# Mutating a minibinder against a DUF3277 family protein

The starting design is a 63-residue minibinder that lays two helices across a largely β-strand face of its target, a DUF3277 family protein.

Target sequence: MSDILIGNYSPEEVTIVISAAGASEQITGFADGTFISATRLVAASEPYIGSDITGGRVKRRNRSMNVTITLHQYAASNTFLQALQRADEEDSGNRYVASCTIKDNSGQTLFFSNQTIIATTPDVTFSSTTETRDWTLFMFNTDNQIGGNTLISDSTVQAIETLGGEVDAKWRVNA

Starting binder: SNPPLPGESPEERKMRLVRILQRRLIDIYEEFEAAGDDSDEAQDEKDRQMDRALADFYRDLAQ

Computed backbone of the complex, before any changes:
Amino acid sequence: MSDILIGNYSPEEVTIVISAAGASEQITGFADGTFISATRLVAASEPYIGSDITGGRVKRRNRSMNVTITLHQYAASNTFLQALQRADEEDSGNRYVASCTIKDNSGQTLFFSNQTIIATTPDVTFSSTTETRDWTLFMFNTDNQIGGNTLISDSTVQAIETLGGEVDAKWRVNA
Amino acid sequence: SNPPLPGESPEERKMRLVRILQRRLIDIYEEFEAAGDDSDEAQDEKDRQMDRALADFYRDLAQ
């Protein structure tokens, strides 16, 4: 009978830091519910199915991400993101291209890009209840380390290493 | 190592550790971009340095 590996996840341990042109800000004021989603802009493989029931795939190495950050209307980070977006929009070059780090401090997941821009301003609504704002970032050439929140057994570590991956000692059962 | 600072809450410490991690990742990225070497070996070395930065972050977080 195998041991049950219990992980921990705390949403307040998910941290986003954005830095540009000497300014740096940790994003705060995440909305309730889903507050970060990250989606690859271009799939790693694109399938092709020929007319004779044959097929293949085209591999793509573009690891850029579309990231949506949802903030409640009260968040001071809305002002920071708006200032950054405006500065980048008005600049004729790349002075305000940012670095962005998204880290789950309770787990293994990290997204990092030194080529991050704010894609657009959010739709803004006002009602008799608190509203949210969706900020879309493009994180180009991200370093993606997607992982869990549970310690990893020795057998799973060996499988990961066979694939050329690495598991930090922090996340190993028998470290 | 990055021990807690006087008067620093656990939350403030975690924020500072993430900022330290980000600075190191930025430095690694910019060093390898400036070298202009697009080889697989250079990319592997960049990945190793980023892995080391993350390992140091986990060590600090456990303290």
């Amino acid at each position: 009978m195998s041991d049950i590996l219990i992980g921990n996840y705390s949403p307040e341990e998910v941290t986003i830091v954005i830095s540009a042109a000497g300014a740096s800000e940790q994003i705060t004021g995440f909305a309730d519910g889903t507050f970060i989603s990250a989606t690859r802009l271009v799939a790693a493989s694109e399938p092709y199915i020929g007319s004779d029931i044959t097929g293949g795939r085209v591999k793509r190495r573009n690891r850029s991400m579309n990231v949506t950050i949802t903030l409640h209307q009260y968040a001071a980070s809305n002002t920071f993101l708006q200032a950054l977006q405006r500065a980048d929009e008005e600049d004729s070059g790349n002075r305000y291209v940012a670095s962005c780090t998204i880290k789950d401090n309770s787990g293994q997941t990290l997204f990092f890009s030194n080529q991050t821009i704010i894609a657009t301003t959010p739709d803004v609504t006002f009602s008799s209840t608190t509203e949210t704002r969706d900020w879309t970032l493009f994180m180009f050439n991200t370093d993606n380390q997607i992982g869990g929140n549970t310690l990893i057994s020795d057998s799973t570590v060996q499988a990961i290493e066979t694939l050329g991956g690495e598991v930090d000692a922090k996340w190993r059962v028998n470290a | 190592s990055n021990p807690p600072l006087p008067g620093e809450s656990p939350e403030e410490r975690k924020m500072r550790l993430v900022r330290i991690l980000q600075r190191r990742l930025i430095d690694i990225y910019e060093e390898f971009e400036a070298a202009g070497d697009d080889s697989d070996e250079a990319q592997d070395e960049k990945d190793r340095q980023m892995d080391r930065a993350l390992a140091d972050f986990y060590r600090d977080l456990a303290q």

Helix 1 runs from the target's E13 past V17, T101 and F112 to Q115. Helix 2 meets the target's K103, L110, D143 and W171. All structures and outcomes here are a model's predictions, not laboratory measurements. Every mutation is in the binder, and each design is built on and compared with the running best, initially the starting design.

## L25→W and I26→W

Problem: In helix 1, L25 rests on target F112, and I26 on target S99 and F112. Does L25→W with I26→W weaken predicted binding?

Solution: Yes, greatly, and the model cannot place the binder reliably. Adjacent tryptophans probably crowd this patch, though either could be responsible.

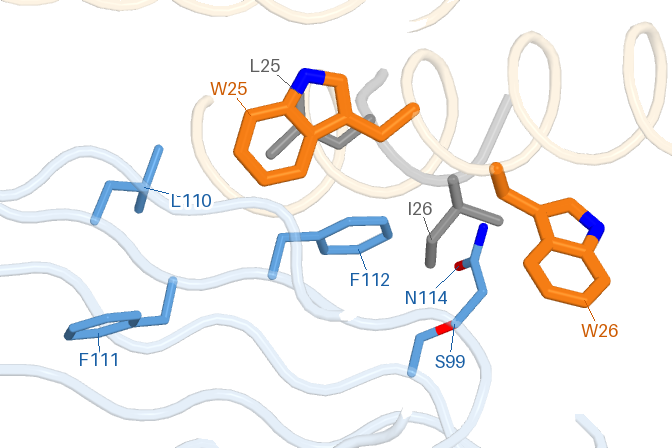
L25→W and I26→W near target S99, L110 and F112, with old side chains gray, new ones orange and target residues blue. Throughout, dashed lines are the polar contacts of just the one model drawn; the description keeps to bonds found in a majority of the models.

## Y29→L

Problem: Y29, in helix 1, lies against target N114 and Q115 and hydrogen-bonds to the latter. Would Y29→L make modelled binding worse or better?

Solution: Worse, with an uncertain pose. Leucine likely lacks the reach and flat aromatic face that suit these amide side chains.

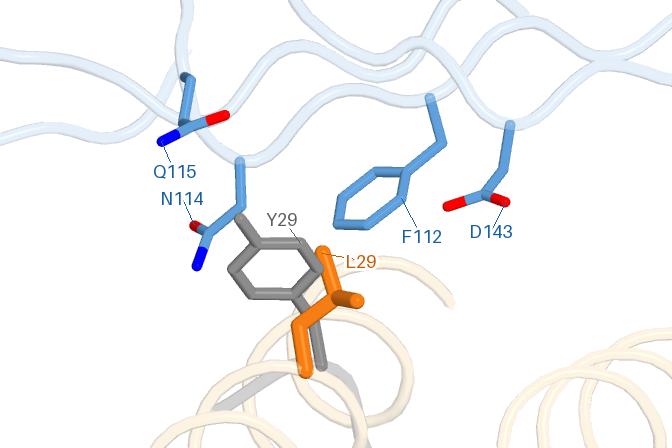
Y29→L near target N114 and Q115.

## M15→E and L25→I

Problem: In helix 1, M15 touches target Q26 and L25 touches target F112. In what direction, if any, do M15→E and L25→I move predicted binding?

Solution: Steeply downward, leaving no dependable pose. Glutamate trades greasy surface for charge, and isoleucine branches closer to the backbone. Either might spoil the fit.

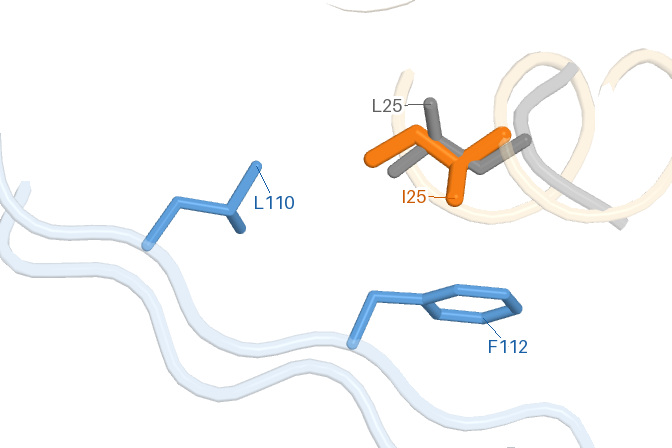
L25→I near target L110 and F112.

## I26→L and Y29→W

Problem: I26 contacts target S99 and F112, while Y29 contacts target N114 and Q115. Is a binder with I26→L and Y29→W expected to be weaker?

Solution: Yes, much weaker, and its placement is unclear. Both mutations reshape the same stretch of helix, and this design cannot separate their effects.

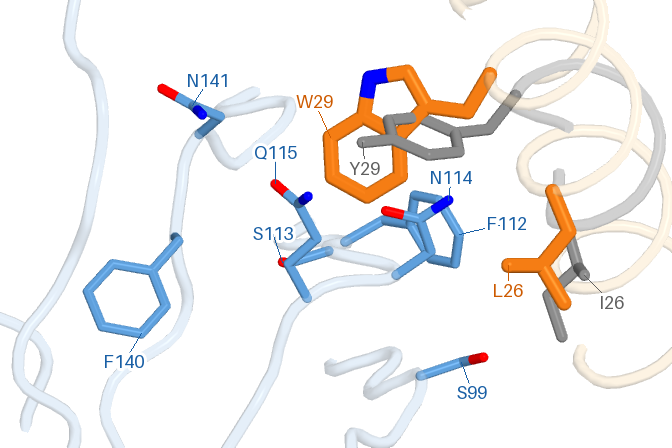
I26→L and Y29→W near target F112, N114 and Q115.

## E33→R

Problem: E33, in helix 1, has no lasting contact with the target. Hypothetically, would E33→R hurt or help predicted binding?

Solution: It hurts, and the pose becomes doubtful. The contacts do not explain this charge reversal's cost. The starting design remains the running best.

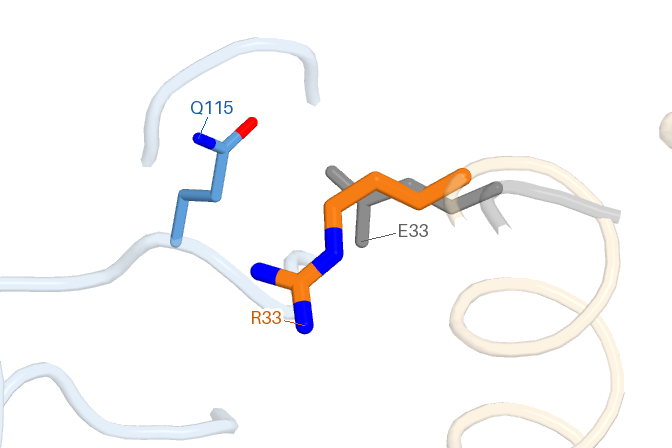
E33→R near target Q115.

## V18→L and Q22→M

Problem: In helix 1, V18 touches target T15. Q22 nestles against target V17 and T101, hydrogen-bonding to the V17 backbone, S19 and T101. Which way do V18→L and Q22→M shift computed binding?

Solution: Far downward, with no trustworthy pose. Methionine cannot reproduce the amide's hydrogen bonds, a plausible cause, although the larger leucine may contribute.

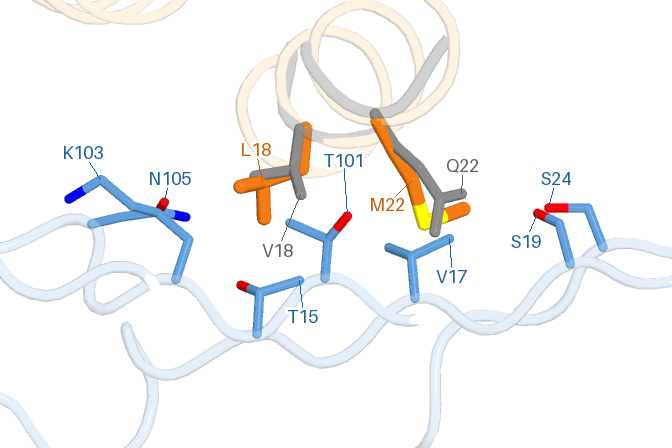
V18→L and Q22→M near target T15, V17 and T101, overlaid on the earlier design's pose.

## Q22→L and F57→N

Problem: Q22 hydrogen-bonds to target V17, S19 and T101, and F57, in helix 2, leans on target K103. Do Q22→L and F57→N give a weaker predicted binder?

Solution: Yes, far weaker, and the model finds no convincing arrangement. Losing either the amide or the ring that covers the lysine could account for it.

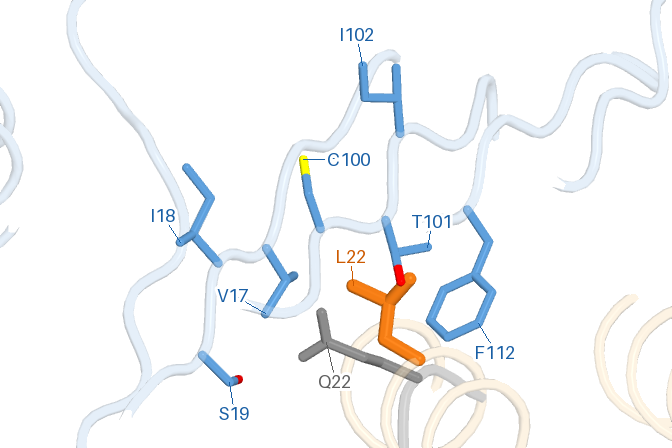
Q22→L near target V17, S19 and T101, overlaid on the earlier design's pose.

## Q22→I and A55→Y

Problem: Q22 has its polar partners around target T101, while A55, in helix 2, only grazes target D168. Would Q22→I with A55→Y be modelled as worse or better?

Solution: Much worse, with the binder's position unresolved. Isoleucine probably leaves those polar groups unpartnered, and the bulky tyrosine may add strain.

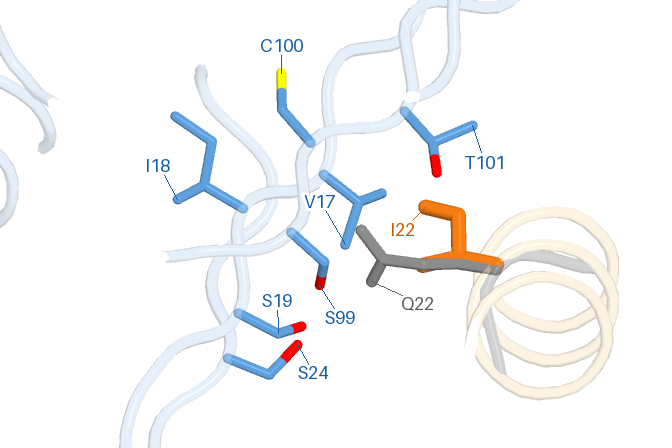
Q22→I near target V17, S19 and T101, overlaid on the earlier design's pose.

## Q22→L and D51→H

Problem: Q22 bonds to the target's strands, and D51, in helix 2, sits near the similarly negative target E166. Where do Q22→L and D51→H take predicted binding?

Solution: Sharply downward, again without a reliable pose. Any relief from charge repulsion seems too small to offset the missing amide, though histidine is not tested alone.

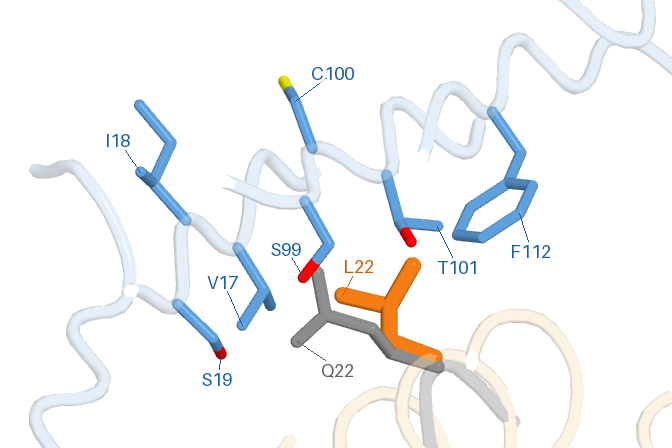
Q22→L near target S19, S99 and T101, overlaid on the earlier design's pose.

## M15→Y

Problem: M15 lies against target Q26. Does M15→Y make the binder weaker in the prediction?

Solution: Not weaker; stronger, in fact. Y15 keeps target Q26 and also reaches target V17, so its broad ring likely covers the strands more fully. Although Y29 stops packing against target Q115, and M50 against target F112, this becomes the running best.

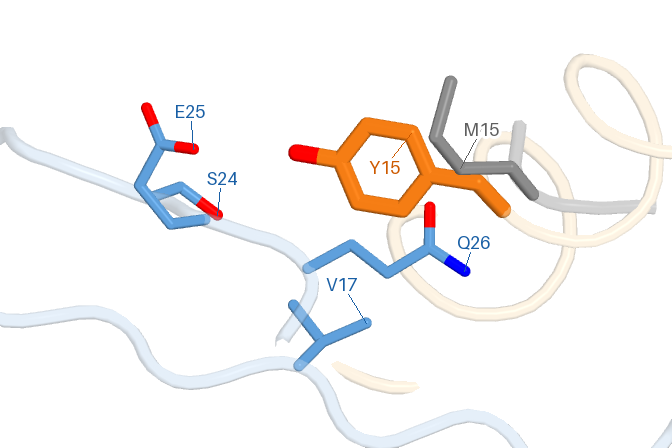
M15→Y near target V17 and Q26.

## V18→I and Q22→A

Problem: V18 now touches target T15, V17 and T101. Q22 hydrogen-bonds to target S19, T101 and the backbone of V17 and S99. Would V18→I with Q22→A worsen or improve expected binding?

Solution: It worsens it greatly, and no clear pose emerges. Small and large nonpolar replacements for Q22 have now fared alike, which points to its hydrogen bonds, though another mutation always accompanies them.

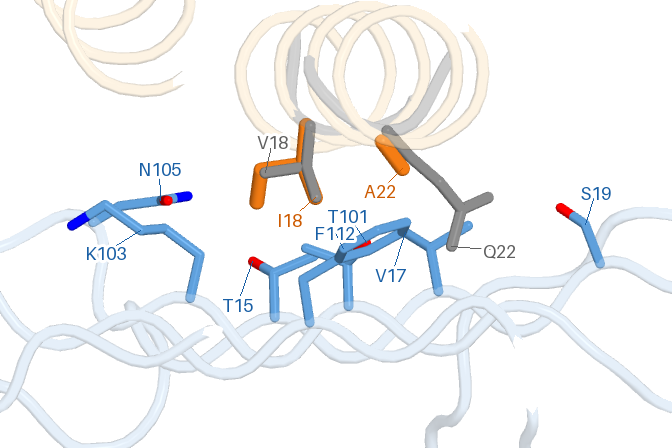
V18→I and Q22→A near target T15, V17 and T101, overlaid on the earlier design's pose.

## K14→R and Y29→W

Problem: K14, in helix 1, forms a salt bridge with target E13. Y29 touches target N114 and hydrogen-bonds to target Q115. In what direction, if any, do K14→R and Y29→W move modelled binding?

Solution: Upward, and both join the running best. R14 lies against target E13 and N105 without the salt bridge, and W29 spreads over target N114, Q115 and N141. D51 gains a hydrogen bond to target Q145, while E30 loses one to target N114.

The wider ring plausibly suits these amides, but neither mutation can claim sole credit. Tryptophan's earlier loss may reflect its partner, I26→L, or the different background.

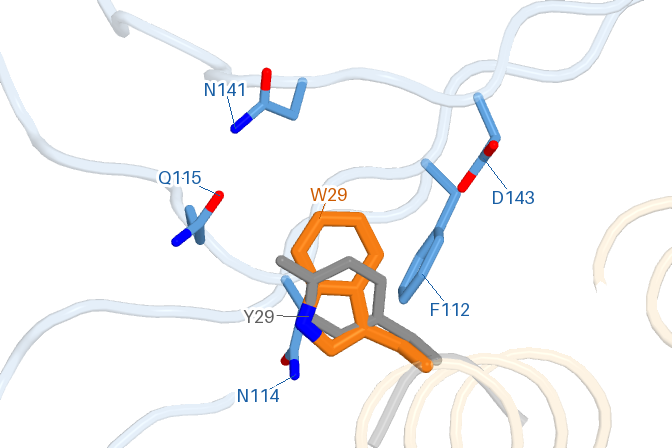
Y29→W near target N114, Q115 and N141.

## Y15→H

Problem: Y15 covers target V17 and Q26. Is Y15→H predicted to weaken binding?

Solution: Yes, it gives a weaker binder. H15 touches target T15 and Q26 and hydrogen-bonds to Q26, while R19 gains a hydrogen bond to target S24. Contact with target V17 disappears, however, suggesting that covering this valine matters more than the added bonds.

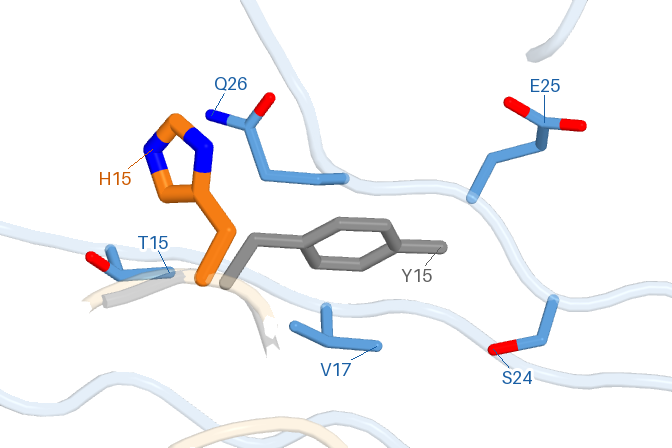
Y15→H near target T15, V17 and Q26.

## E30→L

Problem: E30, in helix 1, now just brushes target N114. Would E30→L be worse or better for computed binding?

Solution: Far worse, and the pose is no longer credible. So faint a contact does not explain the drop, though leucine may be unwelcome at a polar rim.

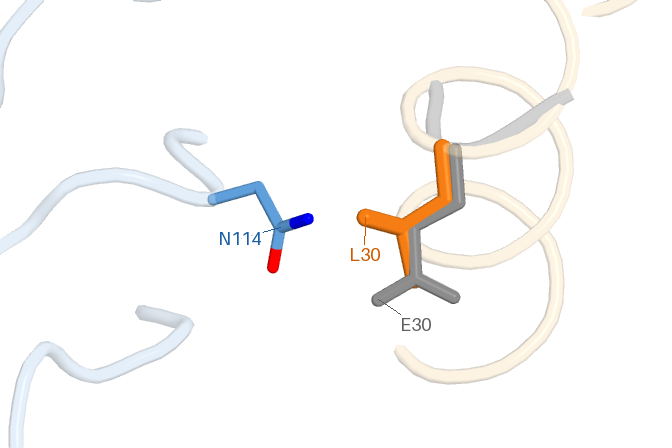
E30→L near target N114, overlaid on the earlier design's pose.

## Y15→L and K46→T

Problem: Y15 rests on target V17 and Q26, and K46, in helix 2, hardly meets target D143. Which way do Y15→L and K46→T push predicted binding?

Solution: A long way down, with placement uncertain. Leucine may cover less than the ring does, while threonine removes a positive charge near an aspartate and favors helices less.

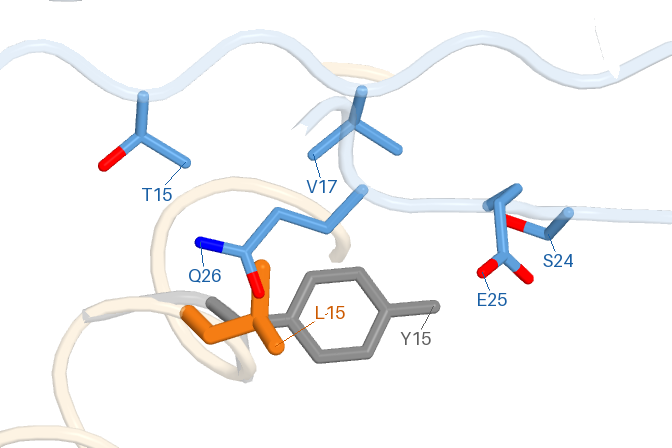
Y15→L near target V17 and Q26, overlaid on the earlier design's pose.

## Y15→P and I26→F

Problem: Y15 contacts target V17 and Q26, and I26 now contacts target S99, F112 and N114. Do Y15→P and I26→F weaken modelled binding?

Solution: Yes, severely, and the model settles on no firm pose. Proline may disrupt helix 1, and phenylalanine may overfill its site.

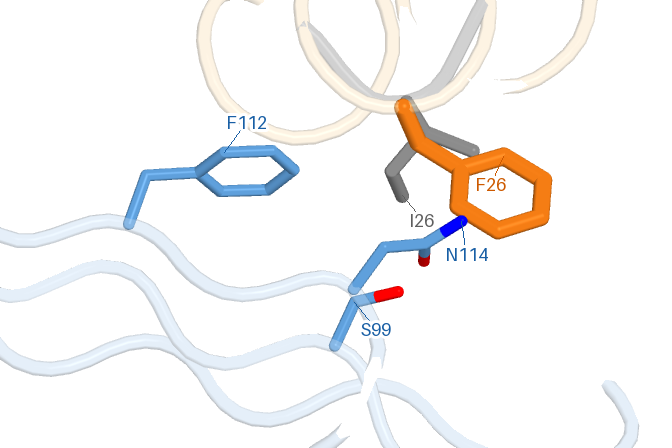
I26→F near target S99, F112 and N114, overlaid on the earlier design's pose.

## I26→S and M50→I

Problem: I26 sits against target S99, F112 and N114, and M50, in helix 2, against target D143. Hypothetically, would I26→S with M50→I make predicted binding worse or better?

Solution: Better, and both enter the running best. S26 gives up the packing but hydrogen-bonds to target N114, while I50 still touches target D143. R14 leaves target N105, forms a salt bridge with target E13, and lies against target E12, hydrogen-bonding to its backbone. A small polar residue at 26 may let the helix seat better, though I50 could contribute too.

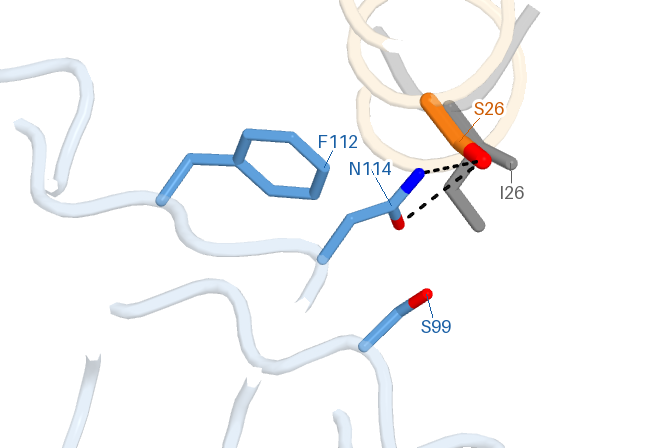
I26→S near target S99, F112 and N114.

## Y15→H and L25→F

Problem: Y15 covers target V17 and Q26 and now hydrogen-bonds to the backbone of target S24. L25 lies on target L110 and F112. In what direction, if any, do Y15→H and L25→F move expected binding?

Solution: Strongly downward, without a dependable pose, so neither is kept. Histidine has already cost something alone, and phenylalanine may crowd the leucine's niche.

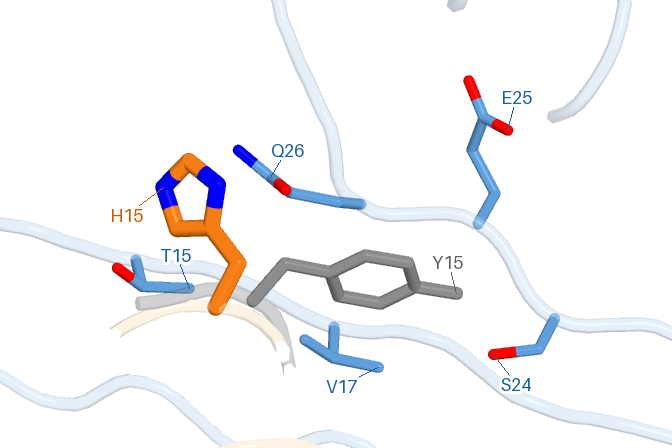
Y15→H near target V17, S24 and Q26.

## The overall best design

The best design carries K14→R, M15→Y, I26→S, Y29→W and M50→I. It is predicted to bind far better than the starting design, and the model is confident in its interface.

Final binder: SNPPLPGESPEERRYRLVRILQRRLSDIWEEFEAAGDDSDEAQDEKDRQIDRALADFYRDLAQ

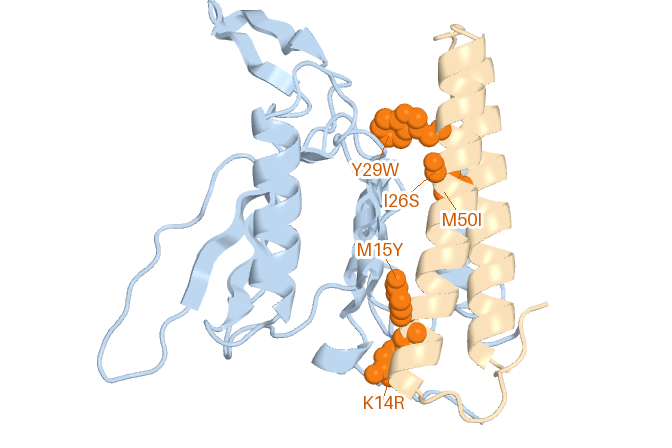
The whole final complex, with the target pale blue, the binder pale orange and side chains that differ from the start as orange spheres.

## What this target wants from a binder

On helix 1, the predictions favor glutamine at 22, hydrogen-bonding to target S19, T101 and the V17 backbone. Large aromatics flank it: tyrosine at 15 over target V17 and Q26, and tryptophan at 29 over target F112 to Q115 and N141. The best design also has arginine at 14 beside target E12 and E13, valine at 18 against target T15, leucine at 25 on target L110 and F112, and serine at 26 bonded to target N114.

On helix 2, the modelled interface sets L54 on target L110, F57 on target K103, and Y58 among target K103, D168, K170 and W171. Binder D40 and K46 form salt bridges with target R61 and D143, respectively. These positions are not tested individually.

The predictions argue against histidine at 15, leucine at 29 or 30, and arginine at 33, each unfavorable alone. Paired mutations also suggest avoiding nonpolar residues at 22, proline at 15, and extra bulk at 25 or 26.